# Recognizing a strand surface on L-2-amino-thiazoline-4-carboxylic acid hydrolase

A helix lying against beta strands faces a chemical problem: its side chains must fit among those of the sheet, and any polar group it screens from water needs a new partner. A site on bacterial L-2-amino-thiazoline-4-carboxylic acid hydrolase posed this problem to a 74-residue minibinder. Every structure and effect described here was computed, and none was measured.

Target sequence: MPKLKTSLTETHHGGIVAAFYKTLAECFGKERGLDIFMTASRAYGARRGRRMAMRALRDGNPLDVTSYFAYGELLCDDEGLTDCGTYEAAPGVVHERQTDCWWAREFRAMGCAECGVDYCREIDGSILRGFNPSLGFLCAQNMHLNSSCDFYFSSPEIKEDFMETYAKRLKPGERVKREMAYHCADIYQMFGRVLGQVAPERAGEVVGKVRSMLAERYGEDFWPAVEAYDGTDFESI

Starting binder: MTFEEFEKIFKIIKEINPEVFEKAFKILEELKDKNVTEEELKEELKKFEDFSEEELEVAEFIFQPLYRLYLKKQ

Predicted structure:
Amino acid sequence: MPKLKTSLTETHHGGIVAAFYKTLAECFGKERGLDIFMTASRAYGARRGRRMAMRALRDGNPLDVTSYFAYGELLCDDEGLTDCGTYEAAPGVVHERQTDCWWAREFRAMGCAECGVDYCREIDGSILRGFNPSLGFLCAQNMHLNSSCDFYFSSPEIKEDFMETYAKRLKPGERVKREMAYHCADIYQMFGRVLGQVAPERAGEVVGKVRSMLAERYGEDFWPAVEAYDGTDFESI
Amino acid sequence: MTFEEFEKIFKIIKEINPEVFEKAFKILEELKDKNVTEEELKEELKKFEDFSEEELEVAEFIFQPLYRLYLKKQ
């Protein structure tokens, strides 16, 4: 049985992101490496957002910010990080503030804080655009250059009690969360797909370097956990 | 929502982009008692044409999806 007793976490997901960021820059130079990195990151984000939108539509819900929050796939319940994310709402707008996150910690630990600047500038907006490109979004700042991440979301239905009510959009038992190993496989395979399209002659080299780096960093159980998802259709819900 | 509540929710934007925020907020205060159309809000955005793309994005966020809806509902 390929399943492991320890599950992958946000740290492992951040490690995949940083490993590709560093390796793409090494193999293709800073400019082309970043172009490939951003293309894959945006495609991954859009795919995540589309899954959320398909579930909302299946359930007969509008594609507004309330549904975006309710149908999130990465709701973390880790102790000690609940203090890092705060939310304020006013009519029509939600402000999300994050003062710490596992991605930022891992990017720094891997000597790659600049990965966070590039990845986090686009990833949340990419997911939202994949969900519904008509929704309002602003990344006012991120914690890789500042003291916090500050995101704004806008749609007409938001009220002051948003944080107390958004989850009621889901019927009891309709919440779908995917384990982090699923999300790790999702982003890993998207990078592989994009590399196969834009640089097929070097895709194996890039992926091989990423695999070696993360096997060394996370140990022998890491890749089997990711590869348990090899047959997964990440477009399906 | 009052303008005091708007200033509170946008405090971070005010700190990061104070000139853009102050100009945008002052325009919205002037418009609060009027029936403003989407076209009229787009005309107000022309007042930001000399600002950077990032600064214009901030003004657009403040004006179009949220405050436009509040102005129409009053």

Binder helix 1 laid I9, F10, I12, I13 and I16 across the target's strands, while helix 4 contributed E57, V58, F61 and P65. Each mutant was made from, and compared with, the best design so far, called the parent. All mutations were in the binder, and every residue numbered above 74 belongs to the target.

## Helix 1 and the far end of helix 4

The first mutant was I9->G + I12->F. I9 had rested against target E88, A89, A90, V93 and H95, with a backbone hydrogen bond to Y152, and I12 had touched D150. The mutant's affinity was estimated to be lower than the parent's. The binder shifted, G9 only grazed A90 and V93, and F12 met Y152 as F10 and I13 left it. Lost isoleucine packing may have unseated the helix.

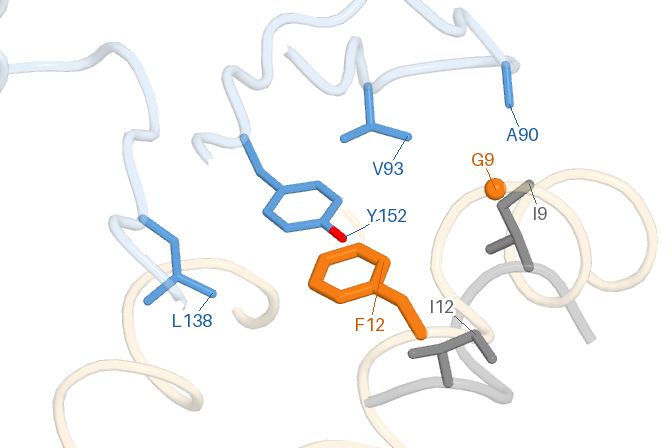
I9->G + I12->F, with the old binder laid onto the new pose, old side chains in gray, new in orange, and target A90, V93, L138 and Y152 in blue. Here and below, any dashes link polar atoms that lie close in one sampled model; some don't hold up in repeat predictions, and the text doesn't count them.

L66->M + Y70->R changed two helix 4 residues that had no lasting contact with the target. Compared with the parent, this binder showed a large predicted loss of affinity. It could not be placed reliably on the target, so contacts offered no explanation, although the old residues may have supported the binder's fold.

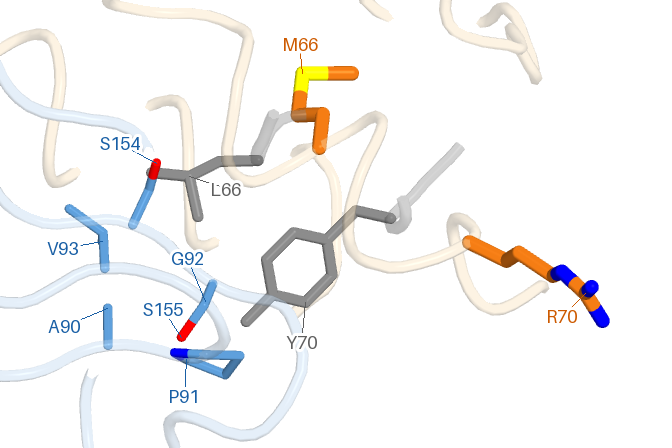
L66->M + Y70->R, laid onto the parent's pose near target A90 to V93, S154 and S155.

I9->G + I12->F + I16->V repeated the first pair and also shortened I16, which had lain against target A140 and Q141. The prediction was a loss of affinity. F12 now reached H95, Q141, D150 and Y152, but G9 made only faint contact and V16 had no steady partner. The aromatic ring apparently could not offset the packing lost on either side.

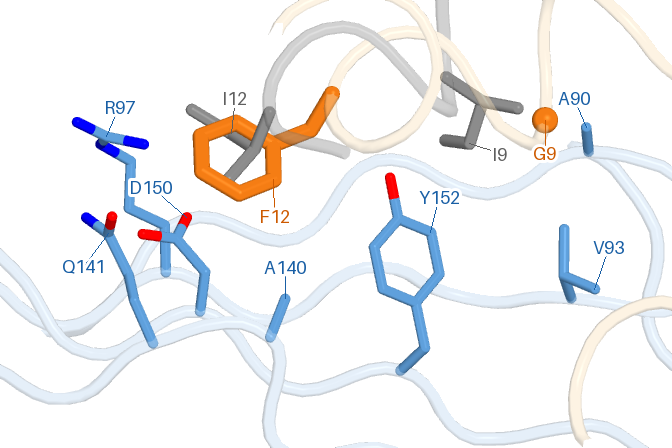
I9->G + I12->F beside target A90, V93, Q141, D150 and Y152.

In I12->F + N17->H + L69->V, the old I12 had touched target D150, L69 had brushed P156, and loop residue N17 had lacked a steady contact. This mutant was expected to bind more tightly, and it became the parent. F12 spread over H95, Q141 and D150, H17 grazed A140, and V69 met P91, although I9 lost its hydrogen bond to Y152. The ring's broader coverage plausibly helped, but no mutation was isolated.

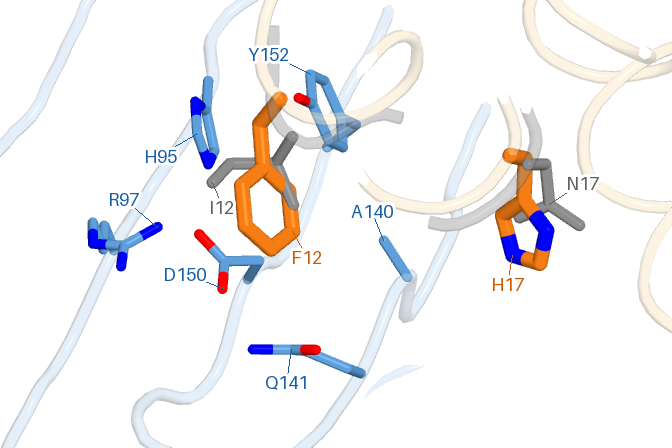
I12->F + N17->H beside target H95, R97, A140, Q141 and D150.

## The strands around target Y152

E5->H + F61->M removed a negative charge near target E160 and replaced a ring that had covered V93, G136 to L138, and Y152 to S154. Affinity was estimated to be close to that of the parent, which was retained. H5 grazed A90, and M61 kept most of the patch but missed V93 and F153. Flexible methionine may have been an adequate substitute, or relief of charge repulsion may have masked a packing cost.

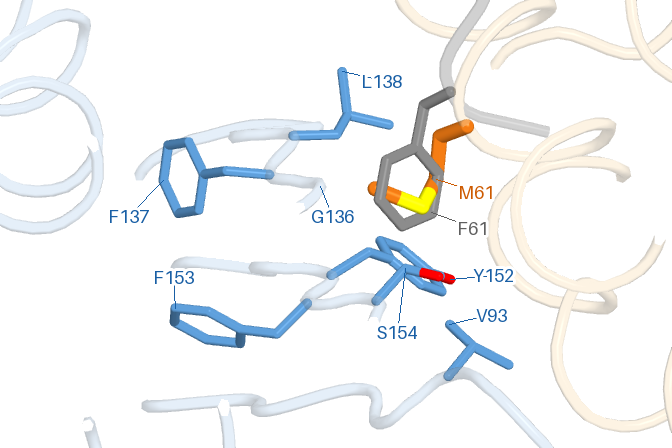
F61->M beside target V93, G136 to L138, and Y152 to S154.

I9->G + P65->A altered an isoleucine lying on target E88, A89, A90 and V93, and a proline lying on V93 and S154. Relative to the parent, the binder showed a computed gain in affinity, and both mutations were carried forward. G9 and A65 touched the target only lightly, but F12 and I13 gained backbone hydrogen bonds to Y152, and binder K11 formed a salt bridge with E88.

Glycine at position 9 had previously accompanied losses, so its effect seemed to depend on context. With proline removed from helix 4, and H17 and V69 already present, it may have let helix 1 settle into better hydrogen-bonding geometry.

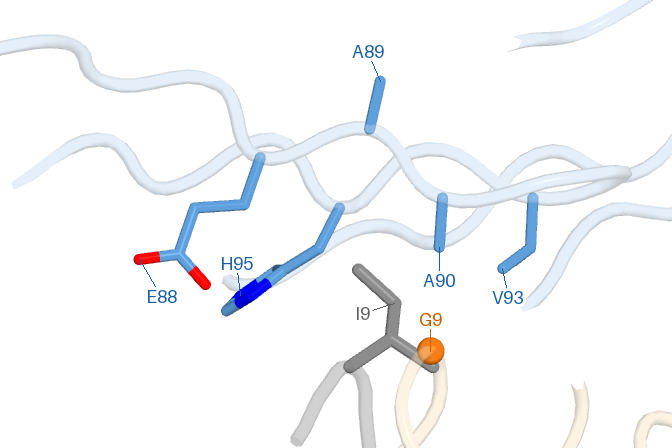
I9->G beside target E88, A89, A90, V93 and H95.

Before I16->W + E57->D + F61->L, I16 had contacted target A140 and Q141, E57 had skimmed L138, and F61 had covered G136 to L138, Y152 and S154. The predicted result was a large loss of affinity. W16 kept only A140, D57 still skimmed L138, and L61 gave up F137 and S154. Leucine may have lacked the reach of phenylalanine or methionine, though the bulky tryptophan could also have been responsible.

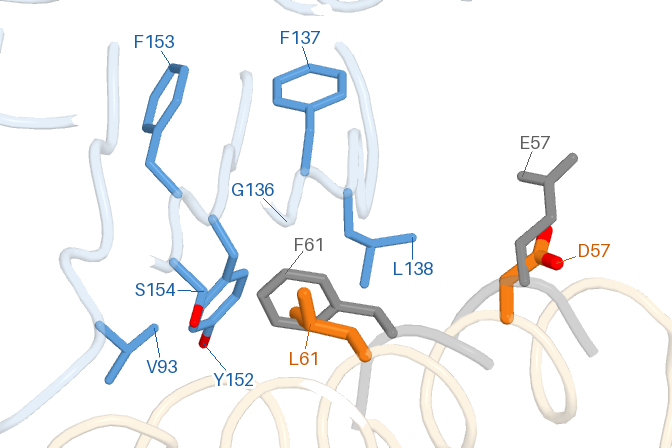
F61->L + E57->D near target G136, F137, L138, Y152 and S154.

G9->I + I13->Y + V69->S changed a glycine in faint contact with target A90, V93 and Y152, an isoleucine packed against and hydrogen-bonded to Y152, and a valine against G92 and S155. The mutant was expected to bind far less tightly than the parent. I9 recovered packing and its backbone bond to Y152, while F12 lost its own. Y13 extended to L138 and A140, and S69 only brushed P91 and G92. Two enlarged side chains may have crowded helix 1 against the sheet, despite their added contacts.

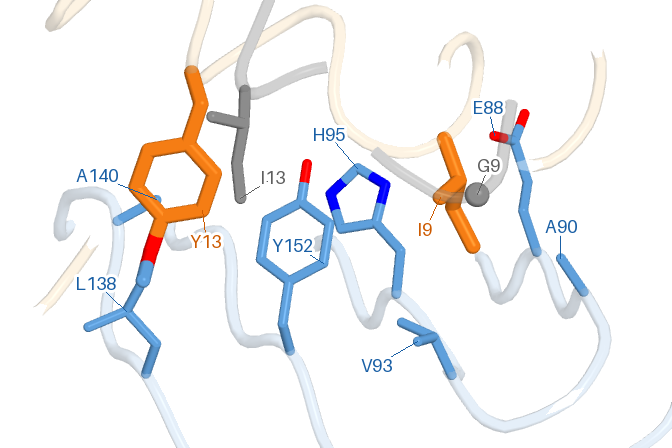
G9->I + I13->Y beside target A90, V93, H95, L138, A140 and Y152.

## Helix 4 and the loop at target S134

N35->D + R68->K paired a loop residue lacking steady target contact with an arginine that had grazed target S134 and P156. The estimated affinity was close to the parent's, and neither mutation was kept. D35 remained unengaged, while K68 hydrogen-bonded to the S134 backbone. Lysine is a suitable donor for a backbone carbonyl, but competition from water may have left little net benefit.

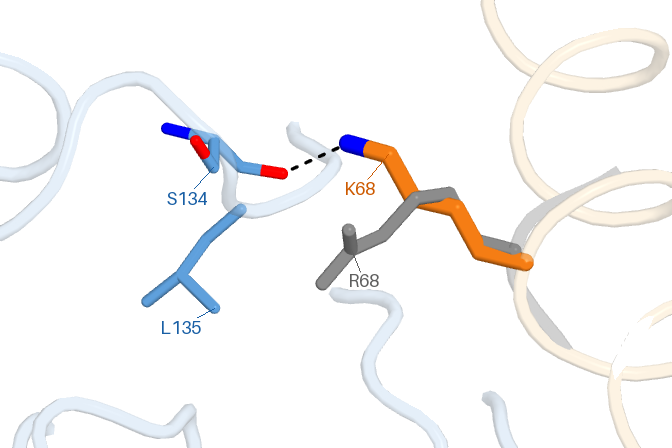
R68->K beside target S134 and L135.

L66->F + R68->K + K72->P replaced the same arginine, along with two residues that had no regular target partner. Compared with the parent, this binder showed a predicted gain in affinity, and it took the parent's place. K68 and Q64 both bonded to the S134 backbone, and F61 regained target F153. Because K68 had brought no gain before, F66 or P72 probably contributed. Neither engaged the target, so they may have acted by adjusting how helix 4 sat.

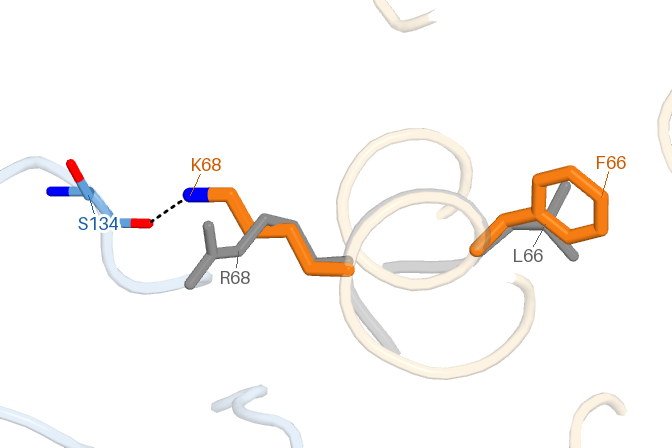
R68->K + L66->F, with target S134.

In I16->V + Q64->K, I16 had lain against target A140 and Q141, and Q64 had bonded to the S134 backbone. The prediction was parity, and the parent stayed. K64 bonded to the backbones of P133, S134 and L135, and binder H17 to that of A140, while V16 kept only slight contact. The added polar bonds may have been worth little, or may have balanced the weaker packing.

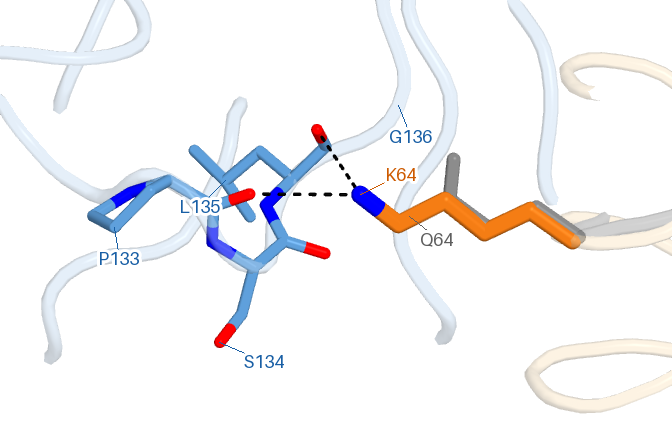
Q64->K beside target P133, S134, L135 and G136.

F10->W + Q64->L + K68->L enlarged a ring that had rested on target V93 and replaced both donors to the S134 backbone. The mutant was expected to bind less tightly than the parent. W10 merely grazed Y152, and the leucines made glancing contacts around the loop. Leucine side chains cannot donate hydrogen bonds, a likely disadvantage here, although lost packing on V93 may also have mattered.

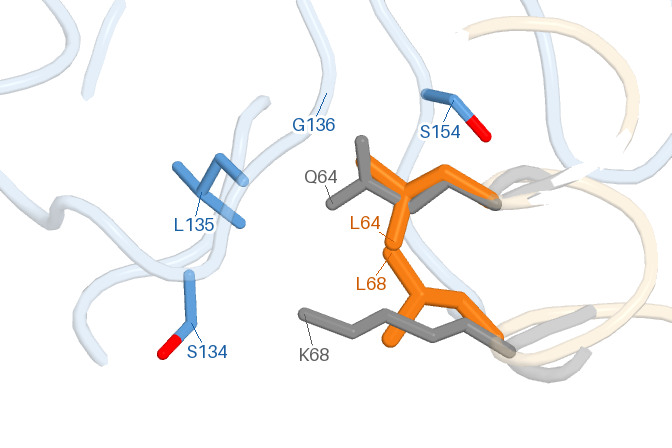
Q64->L + K68->L near target S134, L135, G136 and S154.

## The sheet face and its flanking loops

F12->L + I13->Y + E54->K changed a ring spanning target H95, R97, Q141 and D150, an isoleucine against L138 and Y152, and a glutamate brushing A140. Affinity was estimated to be far below the parent's. L12 retained only H95 and lost the backbone bond to Y152, Y13 kept the isoleucine's partners, and K54 bonded to the C139 backbone. Lost aromatic coverage was a plausible cause, as was tyrosine at position 13, now present in two large losses.

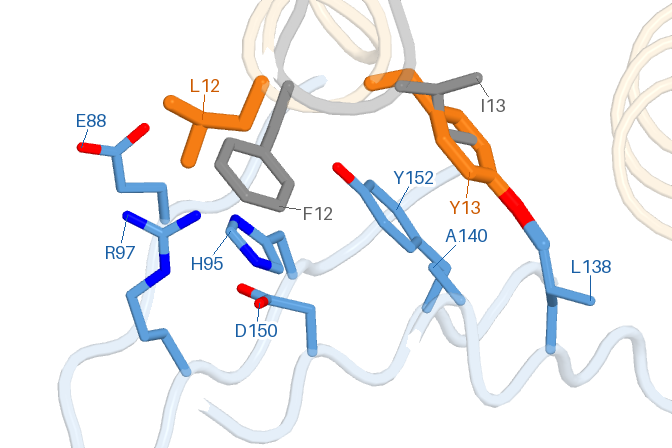
F12->L + I13->Y beside target H95, R97, L138, D150 and Y152.

Q64->R + A65->G + K68->Y replaced the two donors to target S134 and an alanine that had skimmed S154. Against the parent, the binder showed a modelled loss of affinity. R64 bonded to the P133 backbone, G65 still skimmed S154, and Y68 leaned on S134 without a hydrogen bond. On helix 1, F12 exchanged H95, R97 and D150 for L138, suggesting that the disturbance had spread across the interface.

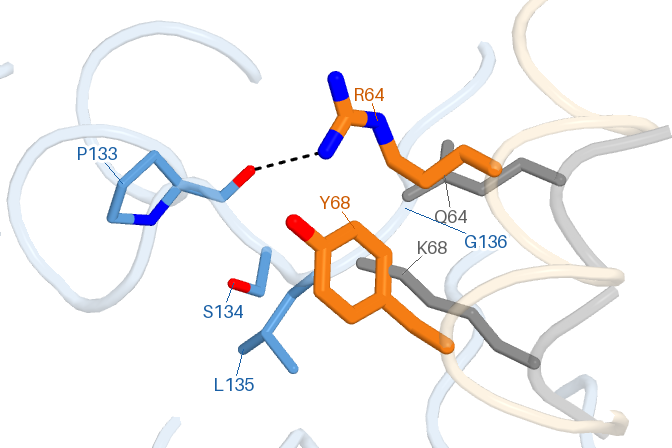
Q64->R + K68->Y beside target P133, S134, L135 and G136.

For I16->L + V69->A, the old isoleucine had touched target A140 and Q141, and the valine G92 and S155. Predicted affinity was about unchanged, and the parent was kept. L16 preserved both partners, A69 kept G92, and binder K73 came against P156. Both sites appeared to tolerate modest aliphatic changes.

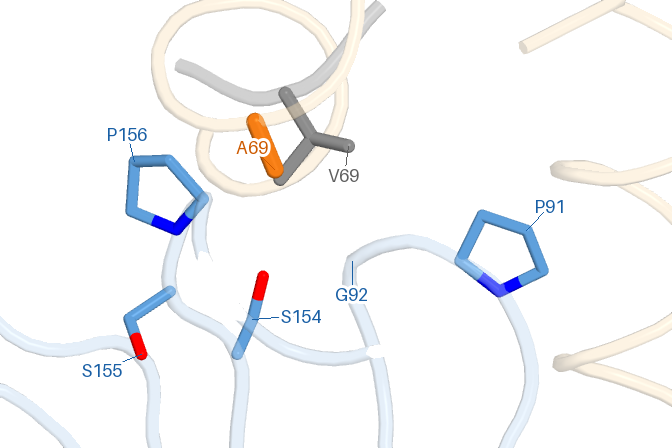
V69->A beside target P91, G92, S154, S155 and P156.

I16->M + V69->P replaced the same two residues, with the same original contacts. This mutant was expected to bind far less tightly than the parent. M16 only brushed target Q141, and P69 met P156 in place of G92 and S155. Proline lacks the amide hydrogen that a helix needs and may have distorted helix 4, whereas P72 lay nearer the chain's end. A cost from methionine could not be excluded.

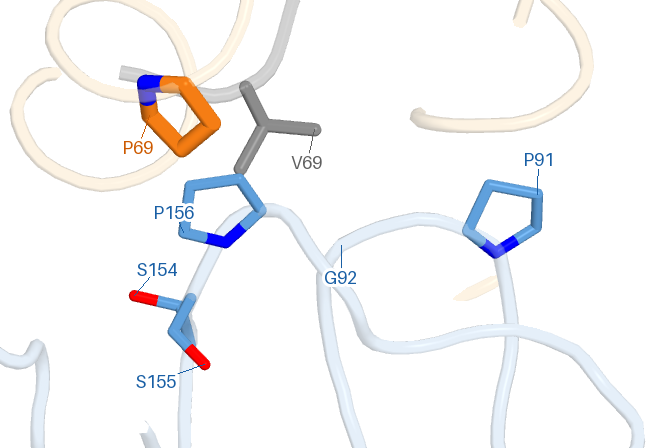
V69->P beside target P91, G92, S154, S155 and P156.

## The whole interface

The best design was the one produced by L66->F + R68->K + K72->P, which also inherited I9->G + I12->F + N17->H + P65->A + L69->V. Its interface was modelled with confidence, and its predicted affinity was far above that of the starting binder.

Final binder: MTFEEFEKGFKFIKEIHPEVFEKAFKILEELKDKNVTEEELKEELKKFEDFSEEELEVAEFIFQAFYKVYLPKQ

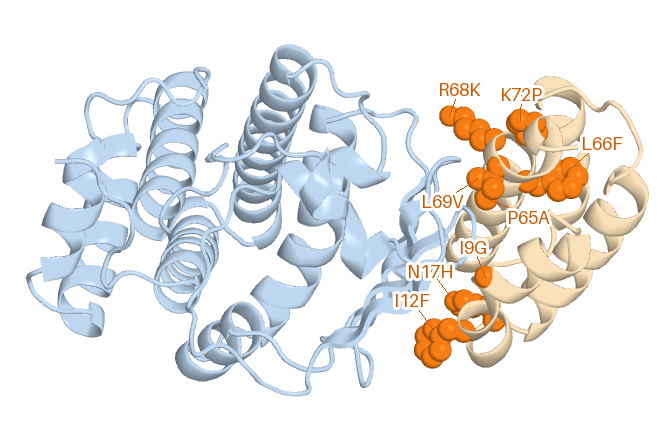
The final complex, with the target in pale blue, the binder in pale orange, and side chains that differ from the start as orange spheres.

The predictions favored a hydrophobic center with hydrogen bonds at its edge. On helix 1, this meant an aromatic F12 across target H95, R97, Q141 and D150, an aliphatic I13 on L138 and Y152, F10 on V93, and isoleucine or leucine at position 16. Small residues at 9 and 65 were favored as a pair, accompanied by backbone bonds from F12 and I13 to Y152. On helix 4, the models preferred phenylalanine, or possibly methionine, at 61, hydrogen-bond donors at 64 and 68 facing the target's S134 loop, and valine or alanine at 69. F66 and P72 belonged to the favored combination without contacting the target.

The predictions argued against tyrosine at 13, leucine at 12 or 61, leucines at 64 and 68, serine or proline at 69, glycine at 9 while P65 remained, and L66->M + Y70->R. Each of these cautions came from mutants with several mutations, so it applied most firmly to the combinations tried.